# Fitting an antibody Fv to a Sphaerobacteraceae carrier domain

The surface in question is a patch of helices and connecting loops, where greasy valine, leucine, isoleucine and methionine side chains lie among acidic and small polar ones. It belongs to a carrier domain-containing protein from Sphaerobacteraceae. Every structure and binding outcome here is a computer prediction, and none comes from an experiment.

The target: MTVDGAVKGPIREWLMANATGGRPVSDDQPLIRDGLLTSLMVVELVMFLEQQFGVVIDDMDVSEENFASIQAIAELVDRKRA

The starting Fv: VH: QVQLQESGPGLVAPSQSLSITCTVSGFSLTRFTMNWVRQPPGKGLEWLGMIKRSGSTSYNSALKSRLSISKDNSKSQVFLKMNSLHTDDTARYYCARQLGGHLRYWGQGTTLTVSS VL: DIVLTQSPASLSASVGETVTITCRASGNIGSVLAWYQQKQGKSPQLLVYSASILEDGVPSRFSGSGSGTQYSLKINSLQPEDFGSYYCQHGDKSTWTFGGGTKLEIK

Predicted starting complex, target first:
């Protein structure tokens, strides 16, 4: 499923600023398995996603599957916006 | 460092009300859902309820009529209120910080004894 | 509401043995299950989350497994510090529950 680039862009920028020190991150790169996205960082990212996209992300939406990659996070956001 | 500390009255008479405070440090209550769990002496863990980052609450259905959870984000405090106490409410009461579907950080707990 | 049934309720074992504790859910919980250890007089401590993911700092002799309604915690080569009580836990957006607990005692 193709996800709007307007959703992925801000997510990528956040990750570059907060997780990778400015290094590029591909859409399908494993974030949790590769150690780029820690549990504490997910909490900060959830706050960012809610504010940036006007969505509500419940604690139970916070899963390894939903936060595995930029693609997965963007799909989660799209589901919450629908 | 993340710390959670419960404080409460220790001993309360039946039919009265309980108020227990969880004071947190090392994180903001605007970022984490908090849970209350109790443990009667020699028995297992019983979930009481939660207060989400937004302030919305959910409760154990068996106890919901007697429970109220609130917080003050600026004071870093979460409050548990329980009315109409019975001796069966004697337990150690814990607050715990939620992450996803589990509780990563727990306070040391505070003991409540309900006795005449 | 989901009910978690732990077995056994109590277990005696010797240092060096391998033990398995089970947690059965009354309905499919999608691997949203955590395991906690509680030593006597202490707060519970997270061991495993999402059924199989070890919390940081937990020794690798602990492992969680299972799916659907059947879950297990395995402790290989028991150490003296492993004796205590163990609880499984499941939760959703509104309701959380714990299993009844398993007391692991030294033989």
């Amino acid at each position: 499923m193709t996800v709007d680039g307007a959703v992925k862009g801000p997510i990528r920028e956040w990750l570059m600023a907060n997780a990778t020190g400015g290094r590029p991150v591909s859409d399908d790169q494993p974030l949790i398995r590769d150690g780029l996205l820690t549990s504490l960082m997910v909490v900060e990212l959830v706050m960012f996603l809610e504010q940036q996209f006007g969505v509500v992300i419940d604690d139970m939406d916070v899963s390894e599957e939903n936060f595995a990659s930029i693609q997965a996070i963007a799909e989660l956001v799209d589901r919450k916006r629908a | 460092q993340v710390q959670l500390q419960e404080s409460g009255p220790g001993l309360v008479a039946p039919s009265q009300s309980l108020s227990i405070t969880c004071t947190v440090s090392g994180f903001s209550l605007t970022r984490f859902t908090m849970n209350w769990v109790r443990q009667p002496p020699g028995k297992g863990l019983e979930w009481l309820g939660m207060i989400k980052r937004s302030g919305s609450t959910s409760y154990n259905s068996a106890l919901k009529s007697r429970l109220s959870i609130s917080k003050d984000n600026s004071k870093s405090q979460v409050f548990l209120k329980m009315n109409s106490l019975h001796t069966d409410d004697t337990a150690r009461y814990y607050c715990a910080r939620q992450l996803g579907g589990h509780l990563r950080y727990w306070g040391q707990g505070t003991t409540l004894t309900v006795s005449s | 509401d989901i009910v978690l049934t732990q077995s056994p309720a109590s277990l005696s074992a010797s240092v060096g043995e391998t033990v398995t504790i089970t947690c059965r859910a009354s309905g499919n919980i999608g691997s949203v299950l955590a395991w906690y250890q509680q030593k006597q007089g202490k707060s519970p401590q997270l061991l495993v989350y999402s059924a199989s993911i070890l919390e940081d700092g937990v020794p690798s002799r602990f492992s969680g497994s299972g799916s659907g309604t059947q879950y297990s915690l395995k402790i290989n080569s028991l150490q003296p510090e492993d004796f205590g009580s163990y609880y499984c836990q499941h939760g959703d957006k509104s309701t959380w529950t714990f299993g009844g607990g398993t007391k692991l005692e030294i033989k």

Binder residues are marked VH or VL and numbered sequentially along each chain, not by an antibody scheme. Each step mutates the current lead, the best design so far, and is compared with it. We begin with a design that the prediction cannot place on the target with confidence.

## Step 1: VH R104Q and VL W96I

Problem: Is the variant with VH R104Q and VL W96I predicted to bind more strongly or more weakly than the starting design?

Solution: Much more strongly, in the prediction. The Fv now settles into a defined position. VH Q104, in CDR-H3, grazes target S39, L40 and V43, while VL I96, in CDR-L3, makes no consistent contact. A neutral glutamine may suit that largely greasy spot better than arginine, or removing the bulky tryptophan may give the loops room. We cannot tell which matters. Both mutations go into the current lead.

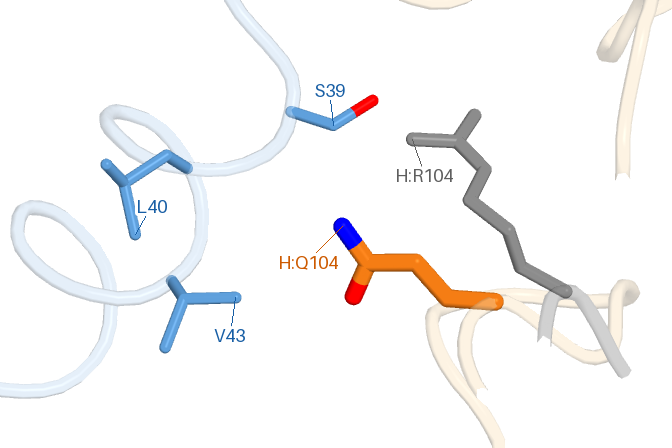
VH R104Q beside target S39, L40 and V43, with the old side chain in gray, the new one in orange and target residues in blue. These views use one predicted model apiece and draw its polar contacts as dashes; the discussion ignores those that don't recur across predictions.

## Step 2: VH G100A

Problem: Is predicted binding lower or higher after VH G100A?

Solution: Far lower. VH G100, in CDR-H3, lies lightly against target D59, M60 and V62, and with alanine there the Fv has no reliable placement. Glycine fits tight spaces and allows backbone angles that other residues resist, so even a methyl group may crowd the target or distort the loop.

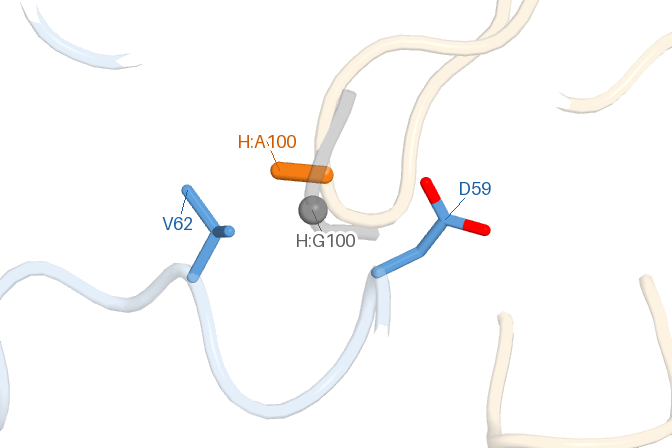
VH G100A with target D59 and V62.

## Step 3: VH F32I and VL S52D

Problem: Is pairing VH F32I with VL S52D harmful or helpful to predicted binding?

Solution: Harmful, apparently. VH F32, in CDR-H1, rests against target V43, which the smaller isoleucine only brushes. VH Q98 also loses its packing on target D59. There are gains: VL position 52, in CDR-L2, goes from no stable contact to a salt bridge with target R33, and VH Q104 hydrogen-bonds to the backbone of target S39. The lost packing may outweigh these polar additions.

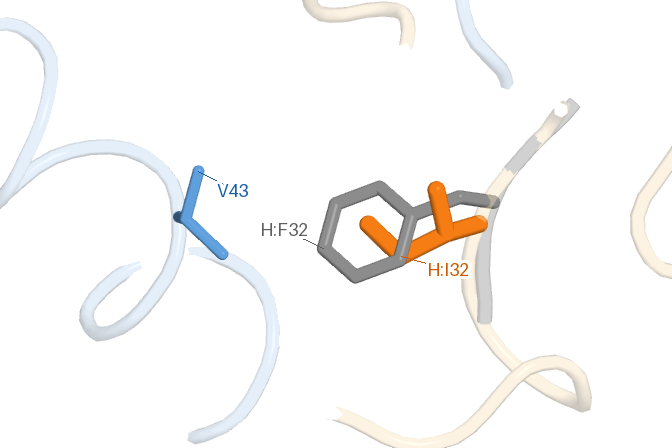
VH F32I with target V43.

## Step 4: VH L99N and VL D56N

Problem: Is the variant with VH L99N and VL D56N predicted to be the better binder?

Solution: No, it is predicted to be far worse. In the current lead, VH L99 of CDR-H3 nestles against target S39, V43 and V62, and VL D56 of CDR-L2 leans on target T38. The variant has no dependable pose. A polar asparagine between two valines is a plausible culprit, though the VL mutation could contribute.

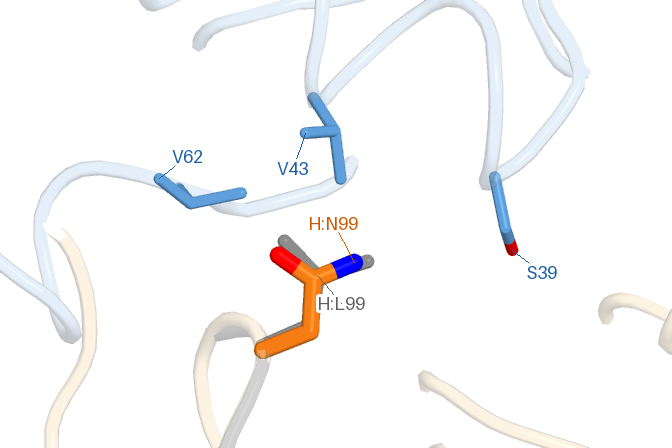
VH L99N with target S39, V43 and V62, the variant laid onto the earlier design's pose.

## Step 5: VH R53F

Problem: Is the VH R53F variant expected to be a stronger or weaker binder than the current lead?

Solution: Much weaker, by prediction. VH R53, in CDR-H2, forms a salt bridge with target E50 and a hydrogen bond to the backbone of target I57. Phenylalanine can do neither, and the Fv loses its defined position. As this is the only mutation, the arginine looks like a polar anchor.

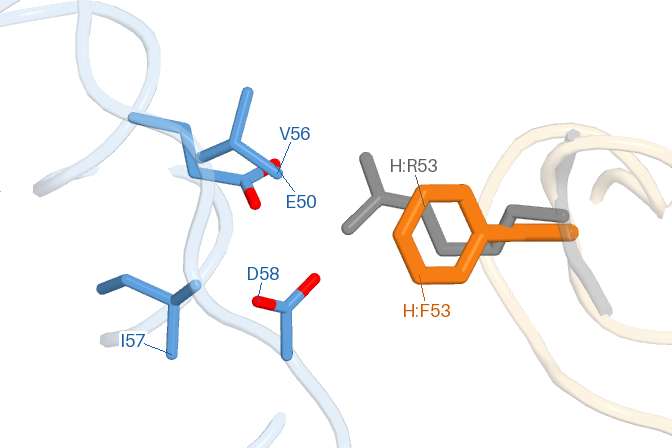
VH R53F with target E50, V56, I57 and D58, the variant laid onto the earlier design's pose.

## Step 6: VH L99R

Problem: Does modelled binding fall or rise after VH L99R?

Solution: It falls sharply. Leucine's fit against target S39, V43 and V62 gives way to an uncertain placement of the whole Fv. Burying a charge beside valines is costly, and together with step 4 this suggests that the site needs a hydrophobic side chain.

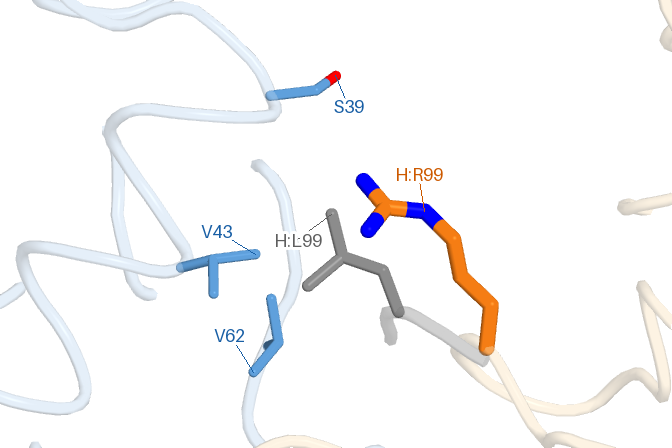
VH L99R with target S39, V43 and V62.

## Step 7: VH F32I, VH Q104N and VL D56Y

Problem: Do VH F32I, VH Q104N and VL D56Y together harm or help predicted binding?

Solution: They appear to harm it. VH I32 keeps the packing on target V43 this time, but the shorter VH N104 grazes only target S39, no longer reaching L40 or V43. VL Y56 gives up aspartate's contact with target T38. Elsewhere, VH Q98 comes away from target D59, VH L99 from V43 and VL I53 from I32. The interface seems to loosen broadly, with no single mutation clearly responsible.

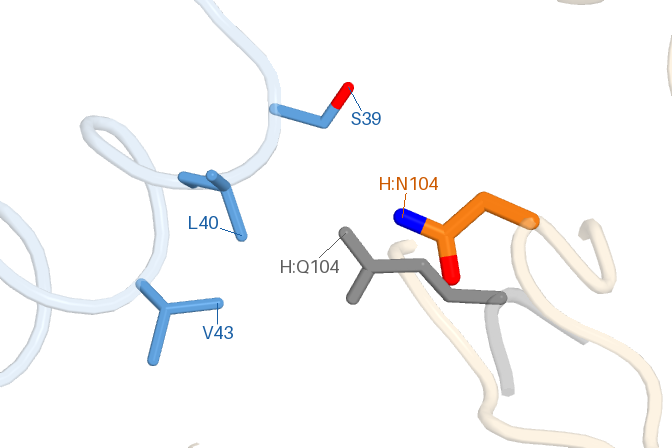
VH Q104N with target S39, L40 and V43.

## Step 8: VH Q104L, VL S50M and VL K93V

Problem: Does combining VH Q104L, VL S50M and VL K93V give a better predicted binder?

Solution: No, a far worse one, with no trustworthy pose. The original residues touch the target only lightly: VH Q104 at S39, L40 and V43, VL S50 (CDR-L2) at E64, and VL K93 (CDR-L3) at M60. All the replacements are hydrophobic, so greasier side chains alone do not seem to be enough. Such faint contacts do not explain so large a drop.

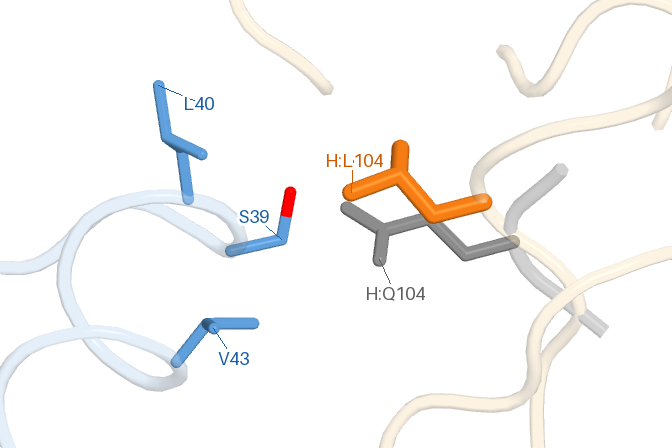
VH Q104L with target S39, L40 and V43.

## Step 9: VH R31Y, VH T33D and VH Q104A

Problem: With VH R31Y, T33D and Q104A, is the Fv predicted to bind more strongly or more weakly?

Solution: Far more weakly, the prediction says, and its placement becomes unclear. In CDR-H1 of the current lead, VH R31 lies against target M47 and VH T33 hydrogen-bonds to target D59. An aspartate at 33 would face another negative charge, a likely source of repulsion. Swapping the arginine or trimming VH Q104 away from target S39, L40 and V43 may also matter.

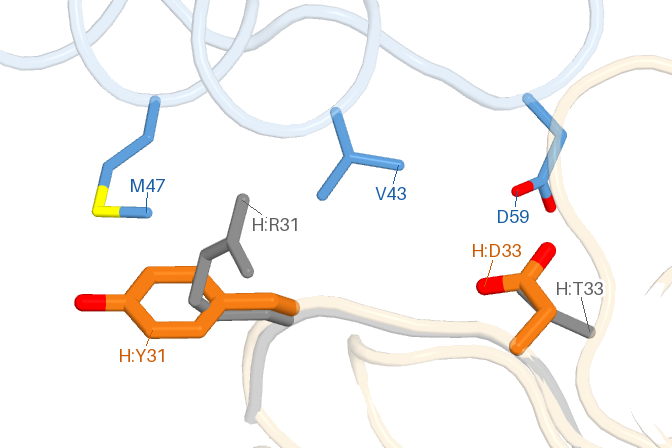
VH R31Y and T33D with target V43, M47 and D59, the variant laid onto the earlier design's pose.

## Step 10: VH S54D

Problem: Is computed binding lower or higher after VH S54D?

Solution: Higher. Neither serine nor aspartate at this CDR-H2 position holds a contact with the target, so the contacts offer no explanation. The aspartate might steady the loop that carries VH R53, but that is a guess. VH S54D joins the current lead.

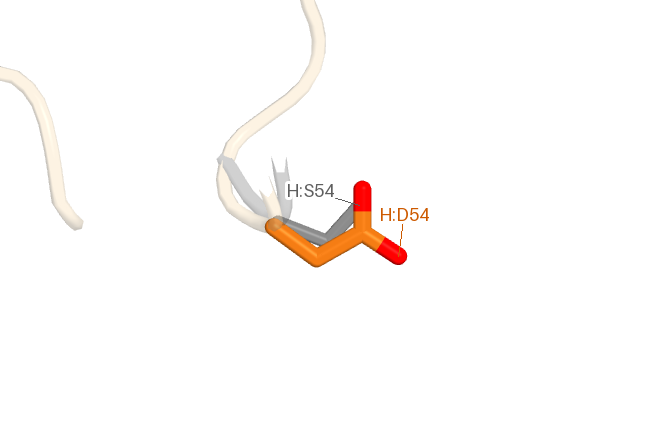
VH S54D, with no target residue close enough to be drawn.

## Step 11: VH G101A, VL G91A and VL K93D

Problem: Is the combination of VH G101A, VL G91A and VL K93D harmful or helpful in the prediction?

Solution: Helpful, apparently. VH G101, in CDR-H3, only skims target D59 and M60, whereas alanine packs against M60. VL positions 91 and 93, in CDR-L3, brush M60 both before and after. VH L99 gains packing on target S39 relative to the step 10 design, while VL V32 loses its packing on M60. A methyl group against methionine is a plausible benefit, but no mutation is tested alone. All three are carried forward.

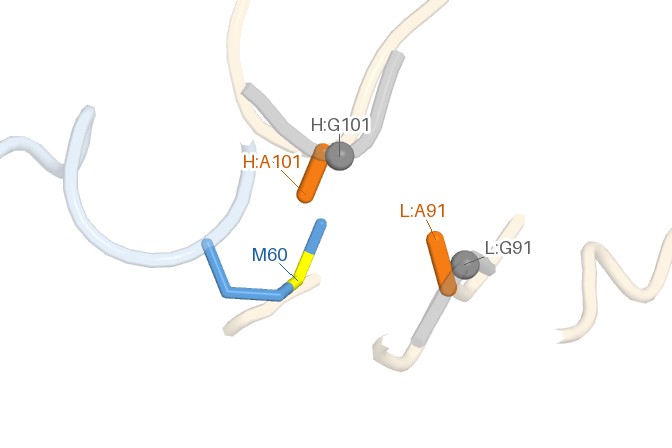
VH G101A and VL G91A with target M60.

## Step 12: VH Q98L and VL D93S

Problem: Is the variant with VH Q98L and VL D93S predicted to bind better than the current lead?

Solution: No, it is predicted to bind far worse. VH Q98, in CDR-H3, makes glancing contact with target D59 and M60, as VL D93 does with M60. After the swaps, no convincing pose remains. Leucine may be a poor neighbor for the charged D59, but these light contacts leave the cause open.

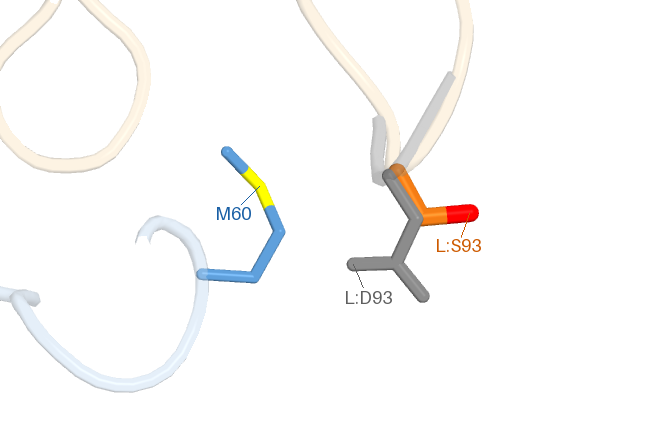
VL D93S with target M60, the variant laid onto the earlier design's pose.

## Step 13: VH G100Q and VL D56S

Problem: Do VH G100Q and VL D56S make a stronger or weaker predicted binder?

Solution: A much weaker one, which cannot be placed reliably. Glutamine adds bulk where VH G100 skirts target D59, M60 and V62, and serine replaces the VL aspartate that rests on target T38. Step 2 suggests that losing the glycine could be enough, although the serine's share is unknown.

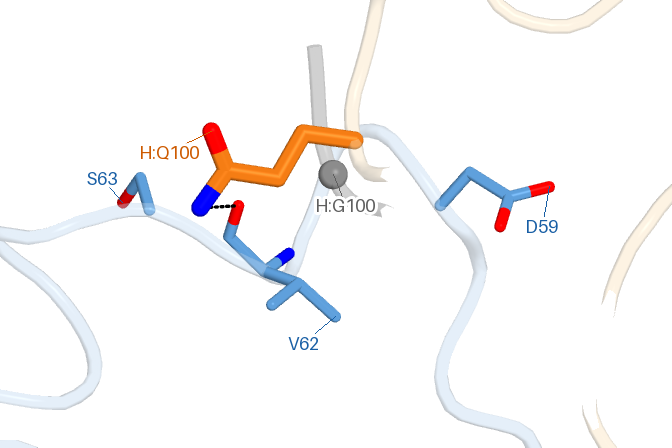
VH G100Q with target D59, V62 and S63.

## Step 14: VH R31M

Problem: Is predicted binding lower or higher after VH R31M?

Solution: Far lower. Methionine packs against target M47 just as arginine does, so the contacts do not account for the loss. Arginine's positive charge may be useful near acidic target residues such as E50. That would also fit step 9, where the tyrosine removes the same charge.

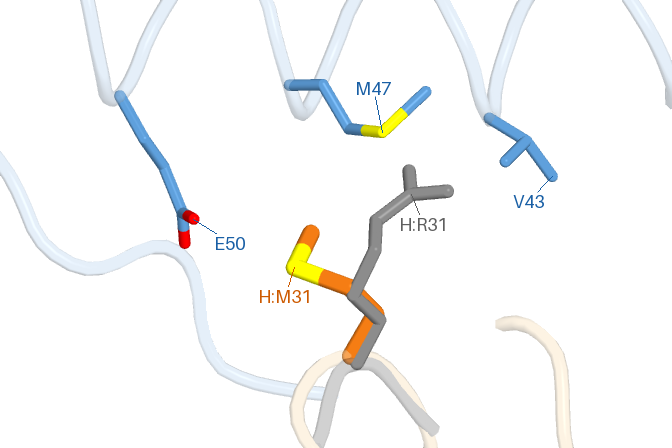
VH R31M with target V43, M47 and E50.

## Step 15: VH Q104H, VL D56N and VL D92W

Problem: Are VH Q104H, VL D56N and VL D92W together harmful or helpful to modelled binding?

Solution: Very harmful, apparently. VH H104 grazes target S39 as glutamine does, and VL N56 keeps the packing on target T38. VL W92, in CDR-L3, loses aspartate's slight touch on target M60, while VL Y49 gains a hydrogen bond to S39. These modest shifts do not explain the size of the drop, and the current lead stands.

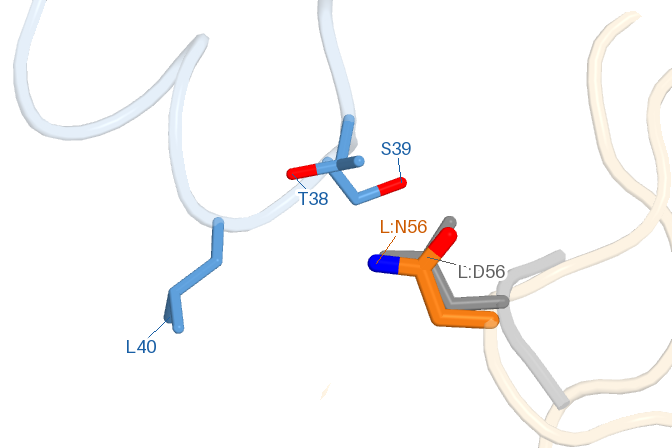
VL D56N with target T38, S39 and L40.

## The resulting design

The best design is the one from step 11, carrying VH S54D, G101A and R104Q with VL G91A, K93D and W96I. It is predicted to bind far better than the starting Fv, through a confidently modelled interface.

Its sequence: VH: QVQLQESGPGLVAPSQSLSITCTVSGFSLTRFTMNWVRQPPGKGLEWLGMIKRDGSTSYNSALKSRLSISKDNSKSQVFLKMNSLHTDDTARYYCARQLGAHLQYWGQGTTLTVSS VL: DIVLTQSPASLSASVGETVTITCRASGNIGSVLAWYQQKQGKSPQLLVYSASILEDGVPSRFSGSGSGTQYSLKINSLQPEDFGSYYCQHADDSTITFGGGTKLEIK

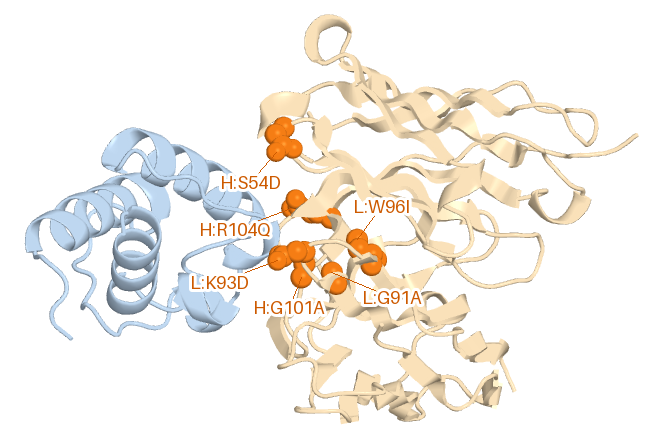
The whole final complex, with the target in pale blue, the binder in pale orange and side chains that differ from the start as orange spheres.

## What this target wants from a binder

The predictions favor a hydrophobic center: VH L99 against target S39 and V43, VH F32 against V43, and a small VH A101 against M60. Around it they favor well-matched polar partners, with VH R53 pairing with target E50 and VH T33 hydrogen-bonding to D59. VH R31 lies on target M47, where its charge may count as well as its packing. CDR-L2 completes the interface, with hydrophobic VL I53 on target I32 and E64, VL E55 hydrogen-bonding to S39, and VL D56 on T38.

The clearest things to avoid, each tested alone, are a side chain at VH 100, even alanine's, a charge like arginine's at VH 99, and swapping the arginine at VH 31 or 53 for a hydrophobic residue. The predictions also lean toward keeping VH F32, T33 and Q104 and VL D56, though their replacements fare badly only in combination with other mutations. Finally, they favor aspartate over serine at VH 54, a reminder that a residue can matter without touching the target.